A site that mixes glutamates, small hydrophobic side chains and exposed backbone poses a chemical problem: a binder must cover the nonpolar surface without stranding the polar groups beside it. The target here was a nuclear transport factor 2 family protein from Variovorax, and the binder was a nanobody. All structures and binding changes came from computational prediction, with nothing measured at the bench.

Target: MLPVHVVQRQFEAYNAHDLSAFLETYAENAELYRAPSTEPVASGKAAISELYATKVFAVKSHRAELLSRMVCGTKVVDHERVFGLRERPFEVVAVYHMANGLIERVWIFPEE

Starting nanobody: QVQLVETGGGLVQAGGSLRLSCAASGSIDIIKTVGWFRQAPGKEREFVATIIRISGSTYYADSVKGRFTISRDNGKNMVYLQMHSLKPEDTAIYYCAAATVITVDRIRLYKYWGQGTQVTVSS

Predicted starting complex, target first:
């Protein structure tokens, strides 16, 4: 499956509030980073599951809009606007790295 | 920063039980994950159990699943490892460790460590 198709499935699962489908797009060794930190916010699929279950999928109003997307080899870059998680909508840039047809790394860059 | 102190180690007969305690002090609000690791003579330090502070979810190494239980108190400064059905191969120094990120068995991400407590299981 092409990198862009995997990231699109993850995005659709996010907006469908389907944590199981969301996690199926992630590798077991996946790591999530939030810039500028060089330490992962969550390391391993179980940790990613804990983070998203408690901070995102617990919020019934959460959703994201895809504003633009770039594809470069094994990388997909999504500029998103996120709703429901804070008092006001906010934007992020997410960089996804694919390995073996799954998301292996995500770097989140906040707009500030 | 964060200090961790383990207690409860000792000598126990095979088939017996022990409960280890880990007291956390200092800047404990930054802790996201607490785990137990162990190191037997001549071996590398290995994962035993982890508890995620925000969710209370627990995870175990296959070798201890069903025999060990990690738990925490309501005050968030104490973590326990209840060990049942102990075997001689459980003999090791047991370490409490803490991470400021969510992780399970990624030892490199555990930044704070206690001094360890010896558990010896006689046959």
């Amino acid at each position: 499956m092409l990198p862009v198709h995997v990231v699109q499935r993850q995005f659709e699962a996010y907006n469908a509030h389907d944590l199981s489908a969301f996690l199926e797009t992630y590798a077991e060794n996946a790591e999530l980073y939030r810039a500028p930190s060089t330490e992962p916010v969550a390391s391993g699929k179980a940790a990613i599951s804990e983070l998203y279950a408690t901070k995102v999928f617990a919020v019934k109003s959460h959703r994201a809009e895809l504003l633009s997307r770039m594809v470069c080899g094994t990388k997909v870059v999504d500029h998103e606007r996120v709703f429901g998680l804070r008092e006001r909508p906010f934007e992020v840039v997410a960089v996804y790295h694919m390995a073996n047809g799954l998301i292996e790394r995500v770097w989140i860059f906040p707009e500030e | 920063q964060v200090q961790l102190v383990e207690t409860g180690g000792g000598l126990v007969q095979a088939g017996g039980s022990l409960r280890l305690s880990c007291a956390a002090s200092g800047s404990i609000d930054i802790i996201k994950t607490v785990g137990w690791f162990r190191q037997a003579p001549g071996k590398e330090r290995e994962f035993v159990a982890t508890i995620i502070r925000i969710s209370g979810s627990t995870y175990y190494a296959d070798s201890v699943k069903g025999r060990f239980t990690i738990s925490r108190d309501n005050g968030k400064n104490m973590v326990y490892l209840q060990m049942h059905s102990l075997k001689p191969e459980d003999t090791a120094i047991y370490y409490c460790a803490a991470a400021t990120v969510i992780t399970v068995d990624r030892i490199r991400l555990y930044k704070y460590w206690g001094q360890g407590t010896q558990v010896t299981v006689s046959s």

Numbering is sequential along each chain, with no antibody scheme applied. Every swap was in the nanobody.

The first variant made Val101→Pro in CDR3 of the starting design, which had no reliable docked position. It was a far better predicted binder and became the current lead. Pro101 lay against the target's Val41. Proline restricts the backbone, so it may have held the loop in a shape that fitted.

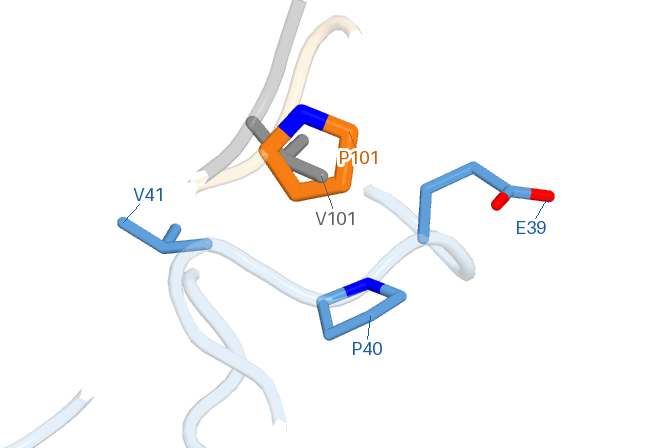
Val101→Pro near the target's Glu39, Pro40 and Val41, with the old side chain gray, the new one orange and target residues blue. Throughout, dashed lines are the polar contacts of just the one model drawn; the description keeps to bonds found in a majority of the models.

Pro101→Leu replaced that ring on the target's Val41 with a larger, flexible side chain. The predicted loss was large. No dependable binding mode remained, suggesting that hydrophobicity could not substitute for proline's shape.

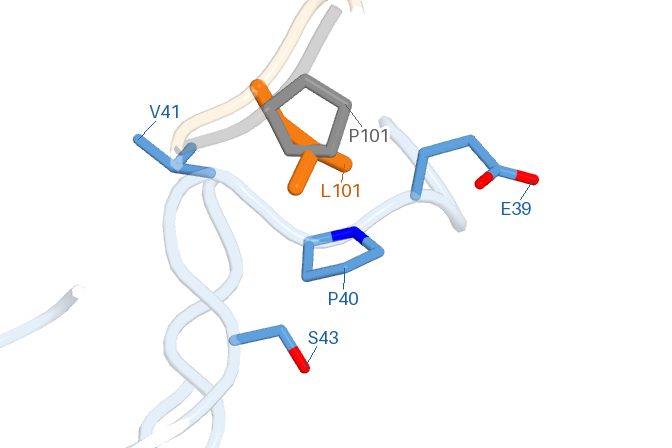
Pro101→Leu laid onto the earlier design's pose, near the target's Glu39, Pro40, Val41 and Ser43.

In CDR2, Ser57→Gly removed a side chain from a residue that hydrogen-bonded to the target's helical Glu50. The swap was computed to be favorable and was carried forward. Gly57 only grazed Glu50, so extra room or backbone freedom probably outweighed the bond.

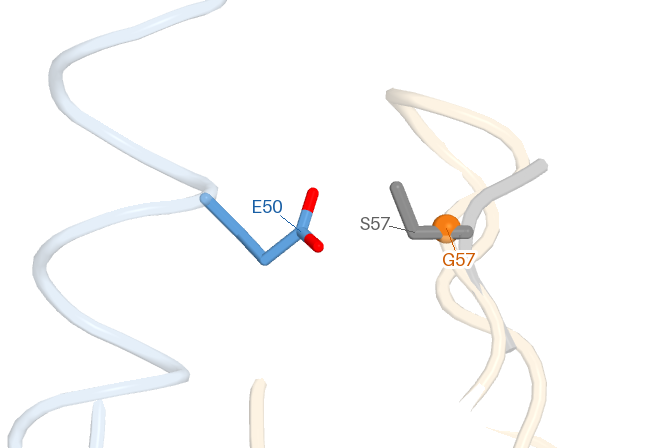
Ser57→Gly beside the target's Glu50.

Ile52→Leu/Ile54→Val/Arg108→Met/Leu109→Thr spanned CDR2 and CDR3. Ile52 had rested on the target's Glu50 and Ile54 on its Leu51 and Thr54, while Arg108 formed a salt bridge with Glu31 and Leu109 brushed Pro40 and Ser43. This was a much poorer predicted binder. Leu52 kept its contact and Thr109 skimmed Ser43, but Val54 and Met108 disengaged, and the binder's Tyr59 left the helix. New hydrogen bonds from its Thr100 and Thr103 apparently could not compensate, though no single swap could be blamed.

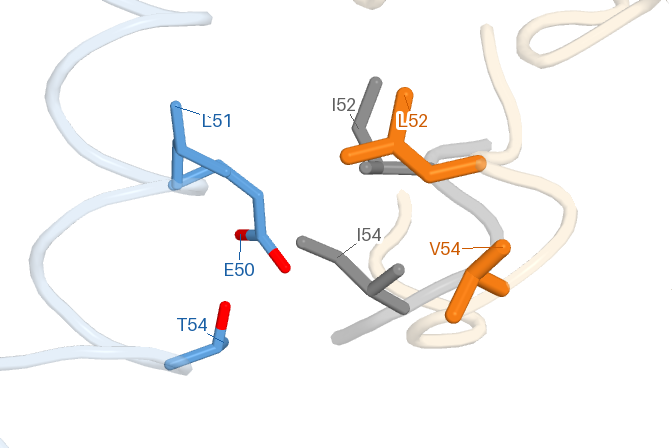
Ile54→Val and Ile52→Leu near the target's Glu50, Leu51 and Thr54.

Ile54→Asn/Ser55→Lys/Gly57→Asn/Thr100→Tyr altered the same isoleucine, a serine hydrogen-bonded to the target's Glu50, and residues lightly touching its Glu50 and Glu39, respectively. The set was computed to be strongly unfavorable. The nanobody could no longer be placed reliably, perhaps because so much of CDR2's helix-facing surface changed at once.

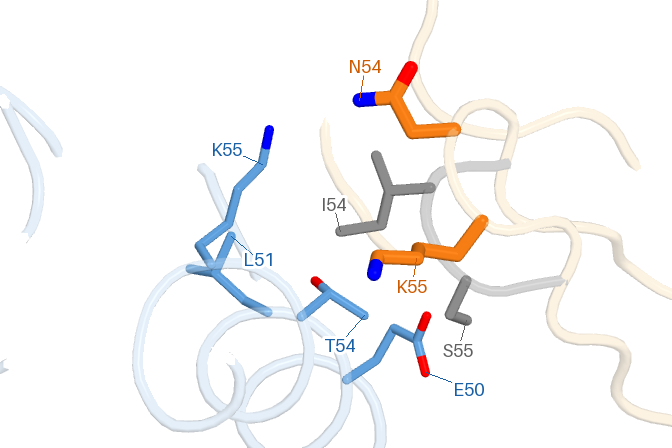
Ser55→Lys and Ile54→Asn near the target's Glu50, Leu51, Thr54 and Lys55.

Ile102→Met changed a CDR3 residue that made backbone-to-backbone hydrogen bonds with the target's Val41 and Ser43 and nestled against Ala42, Ala47 and Leu51. A predicted loss followed. Methionine kept the hydrogen bonds but missed Ala47, and the binder's Arg106 stopped leaning on Ser43, although its Ile54 reached the target's Lys55. Branched isoleucine probably fitted better between strand and helix.

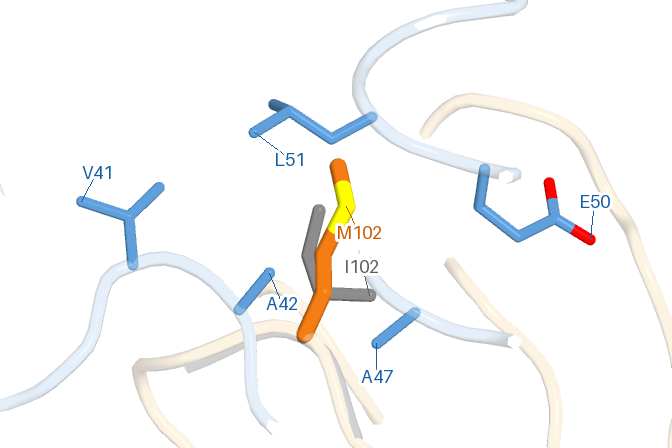
Ile102→Met among the target's Val41, Ala42, Ala47, Glu50 and Leu51.

Asp29→Ser removed a charge from a CDR1 position with no consistent target contact. Predicted binding was essentially unchanged, and the current lead stayed. Serine made no lasting contact either.

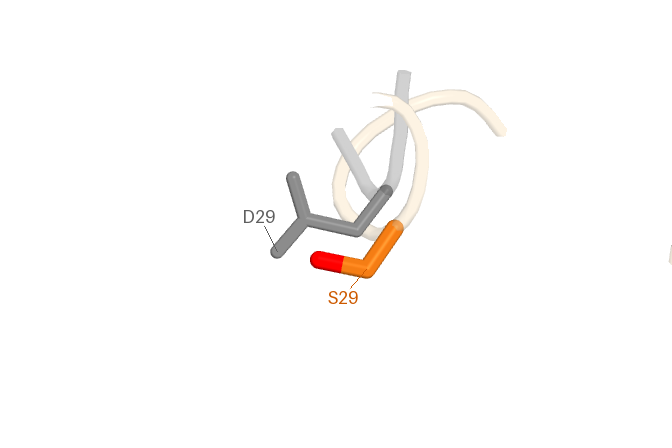
Asp29→Ser, with no target residue close enough to draw.

Gly57→Arg put a long, positive side chain where glycine had just reached the target's Glu50. The variant was a far poorer predicted binder. Arg57 did lie against Glu50 and form a salt bridge, but the binder's Tyr59 lost its packing there. As with serine, bonding to the glutamate seemed not to repay the cost of replacing glycine.

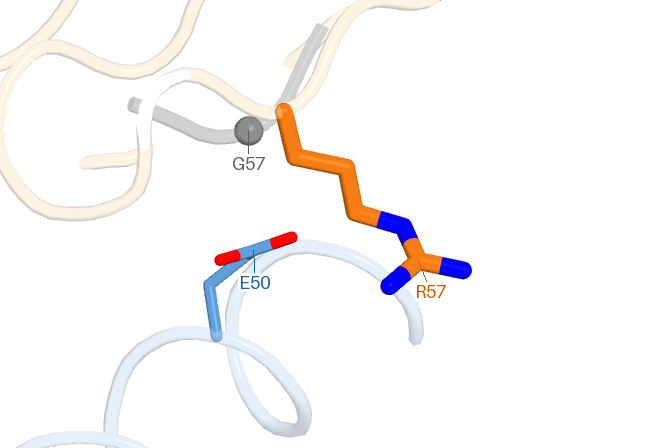
Gly57→Arg beside the target's Glu50.

Next came Ile54→Asp/Ile102→Pro/Arg106→Gln/Arg108→Tyr. Both isoleucines had supplied nonpolar contacts, Arg106 had hydrogen-bonded to the target's Ser43 and Glu28 backbone, and Arg108 had paired with Glu31. The predicted loss was large, and no credible pose survived. Proline lacks the amide hydrogen used in strand pairing, and both positive charges were gone, but these possible causes were not separated.

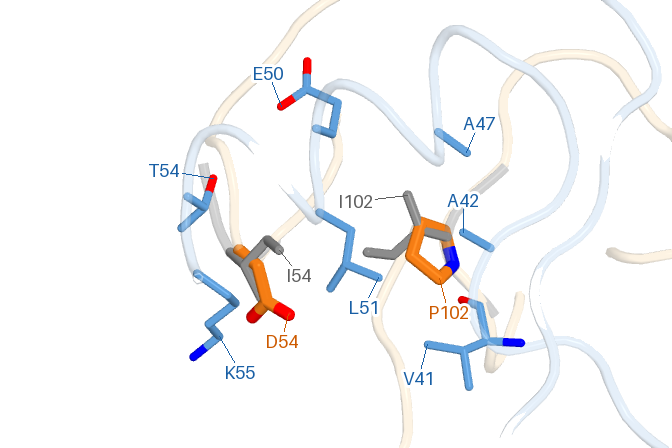
Ile102→Pro and Ile54→Asp laid onto the earlier design's pose, near the target's Val41, Ala42, Ala47, Leu51 and Thr54.

Thr33→Ser/Arg53→Val/Gly56→Asp/Ile107→Glu changed residues across all three CDRs, none in steady contact with the target. The result was a predicted gain, and all four swaps entered the current lead. The new residues also stayed off the target, so direct contacts did not explain it. An effect on loop shape was possible, with no swap individually credited.

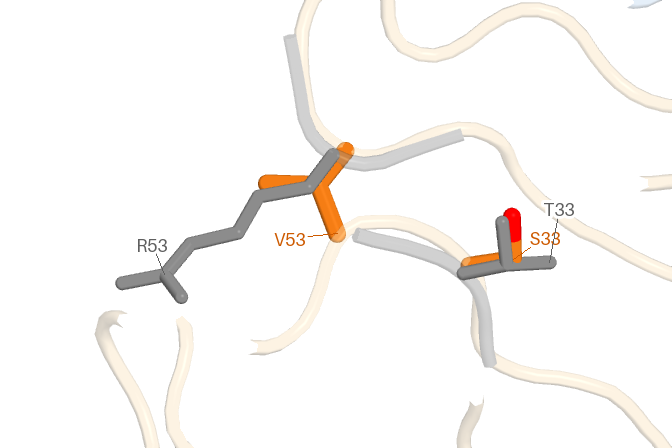
Thr33→Ser and Arg53→Val, with no target residue close enough to draw.

Arg106→Tyr replaced a CDR3 residue hydrogen-bonded to the target's Ser43. It was computed to be highly unfavorable. Tyrosine made only glancing contact with Ser43, and the binder's Arg108 lost its salt bridge to Glu31, suggesting that Arg106 helped position this stretch of loop.

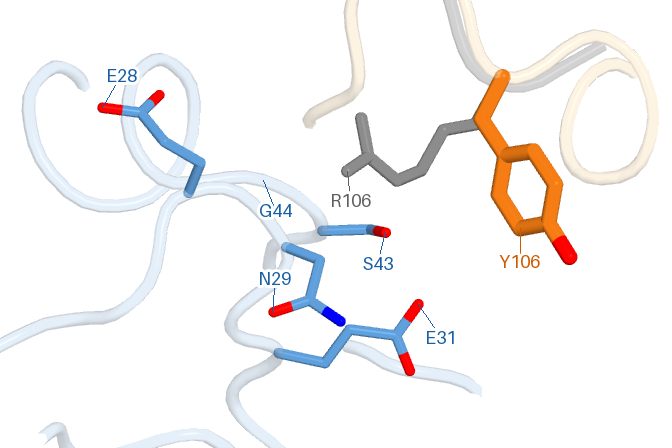
Arg106→Tyr near the target's Glu28, Asn29, Glu31, Ser43 and Gly44.

Ile28→Thr/Val53→Ser/Gly57→Ser/Pro101→Val changed two noncontacting residues, the glycine beside the target's Glu50, and the proline, which now sat on its Pro40. The combination was a much poorer predicted binder. Ser57 regained its hydrogen bond and Val101 still met Pro40, while Thr28 and Ser53 stayed clear. Undoing two earlier gains was the likely cause, consistent with backbone preferences mattering at 57 and 101.

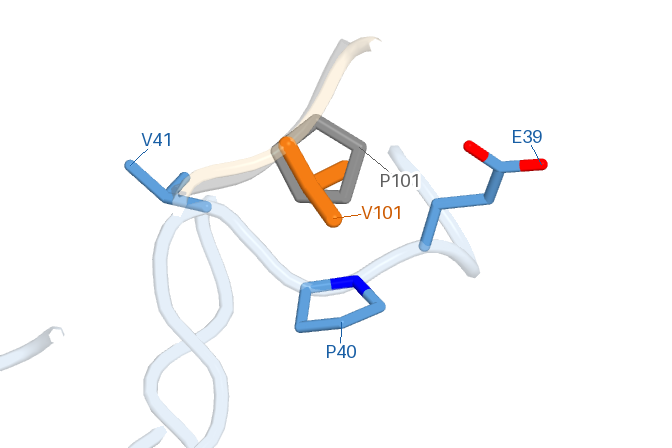
Pro101→Val near the target's Glu39, Pro40 and Val41.

Ile102→Asp introduced a charge at the residue paired with the target's strand and tucked against its Ala42, Ala47 and Leu51. A large predicted loss resulted. The complex had no trustworthy arrangement, plausibly because a carboxylate is costly to bury among nonpolar side chains.

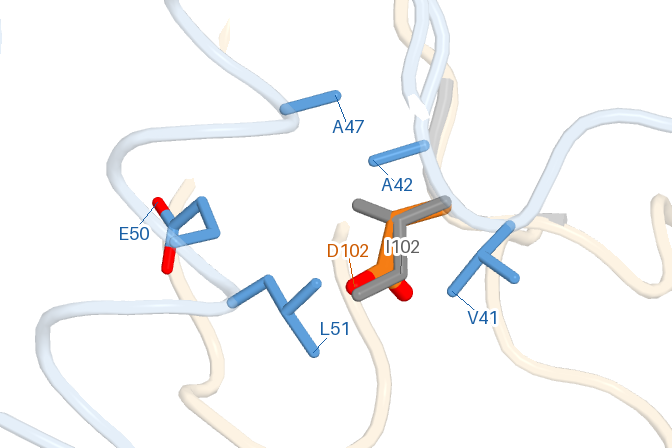
Ile102→Asp laid onto the earlier design's pose, near the target's Val41, Ala42, Ala47, Glu50 and Leu51.

Leu109→Val shortened a CDR3 side chain resting on the target's Pro40. This was computed to be unfavorable. Valine settled on Ser43 instead. The binder gained contacts through Thr103 and Val104, but lost Arg108's salt bridge, Ile54's contact with the target's Thr54 and Tyr59's with Ala46. Leucine's reach may have kept the whole interface aligned.

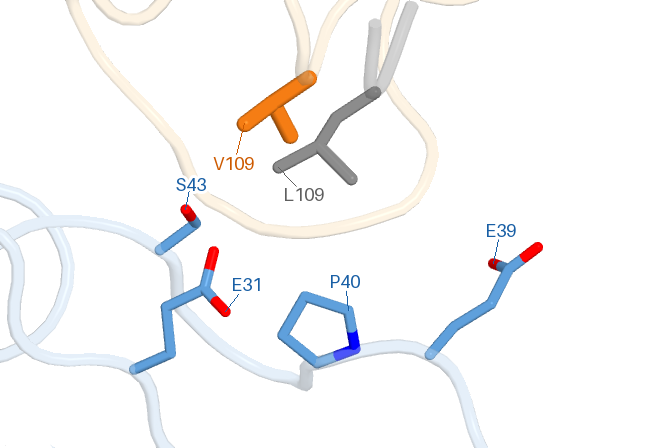
Leu109→Val near the target's Glu31, Glu39, Pro40 and Ser43.

Tyr59→Asn removed a CDR2 ring that covered the target's Ala46 and Glu50 and hydrogen-bonded to the latter. The variant was a poorer predicted binder. Asparagine, probably too short, held no steady contact, and a new contact between the binder's Ile54 and the target's Leu51 did not make up for it.

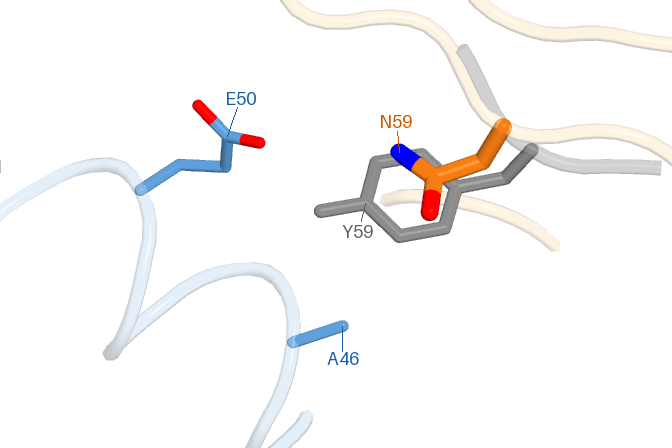
Tyr59→Asn near the target's Ala46 and Glu50.

Tyr59→Glu exchanged the same ring on the target's Ala46 and Glu50 for an acid. Here the predicted loss was large. Glu59 scarcely met Ala46, while the binder's Ile54 again picked up Leu51. Repulsion from Glu50 probably added to the cost of losing the ring.

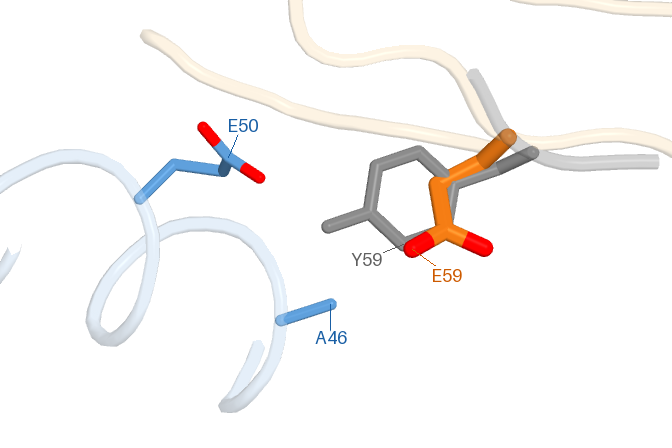
Tyr59→Glu near the target's Ala46 and Glu50.

Pro101→Leu was tried again, this time with the proline lying on the target's Pro40. It was computed to be strongly unfavorable. Docking again became uncertain, so the apparent need for proline had outlasted the intervening swaps.

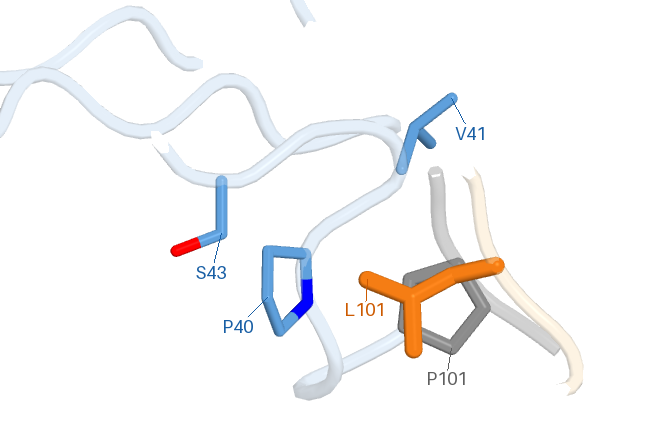
Pro101→Leu near the target's Pro40, Val41 and Ser43.

Ile52→Trp enlarged a CDR2 side chain that lay against the target's Glu50. It brought a predicted loss. Tryptophan reached both Ala46 and Glu50, and the binder's Ser55 backbone and Ile102 gained contacts with Glu50. However, Tyr59 lost its hold on that glutamate and Pro101 left Pro40, suggesting that the bulky ring displaced better-placed neighbors.

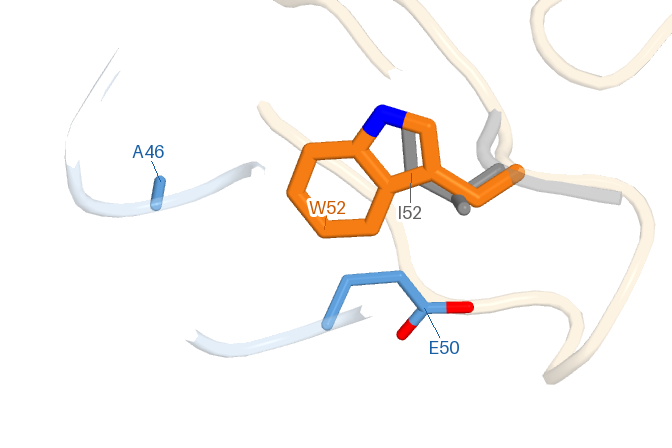
Ile52→Trp near the target's Ala46 and Glu50.

The best design overall carried Val101→Pro, Ser57→Gly and Thr33→Ser/Arg53→Val/Gly56→Asp/Ile107→Glu. It was a far better predicted binder than the start, with a confidently modelled interface.

Final nanobody: QVQLVETGGGLVQAGGSLRLSCAASGSIDIIKSVGWFRQAPGKEREFVATIIVISDGTYYADSVKGRFTISRDNGKNMVYLQMHSLKPEDTAIYYCAAATPITVDRERLYKYWGQGTQVTVSS

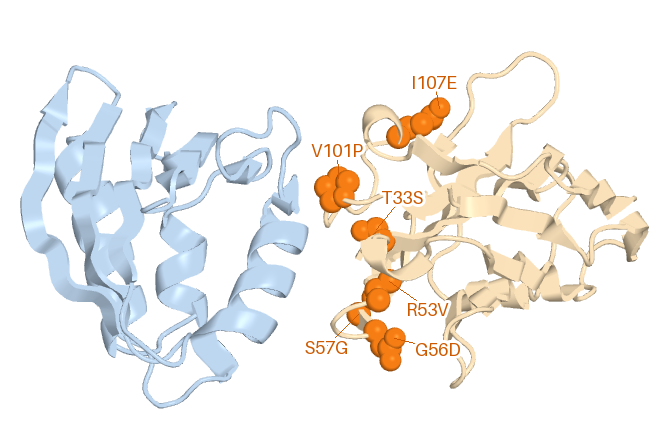
The whole final complex, with the target pale blue, the binder pale orange and side chains that differ from the start as orange spheres.

Against this target, the predictions favored a CDR3 that paired its backbone with the target's Val41 and Ser43. On the binder, that called for proline at 101, a branched hydrophobe at 102 against the target's Ala42, Ala47 and Leu51, and leucine's length at 109 to reach Pro40. They also favored arginine at 106 for the target's Ser43. Arg108 paired with its Glu31, though it was never swapped alone.

On the target's helix, the predictions favored the binder's Tyr59 across Ala46 and Glu50, modest bulk at 52 and glycine at 57. The binder's Ile54 and Ser55 added packing on the target's Thr54 and a hydrogen bond to Glu50, but were changed only in combinations. The predictions argued against acids at binder positions 59 and 102, against replacing Pro101, and against new contacts with the target's Glu50 that came at Tyr59's expense.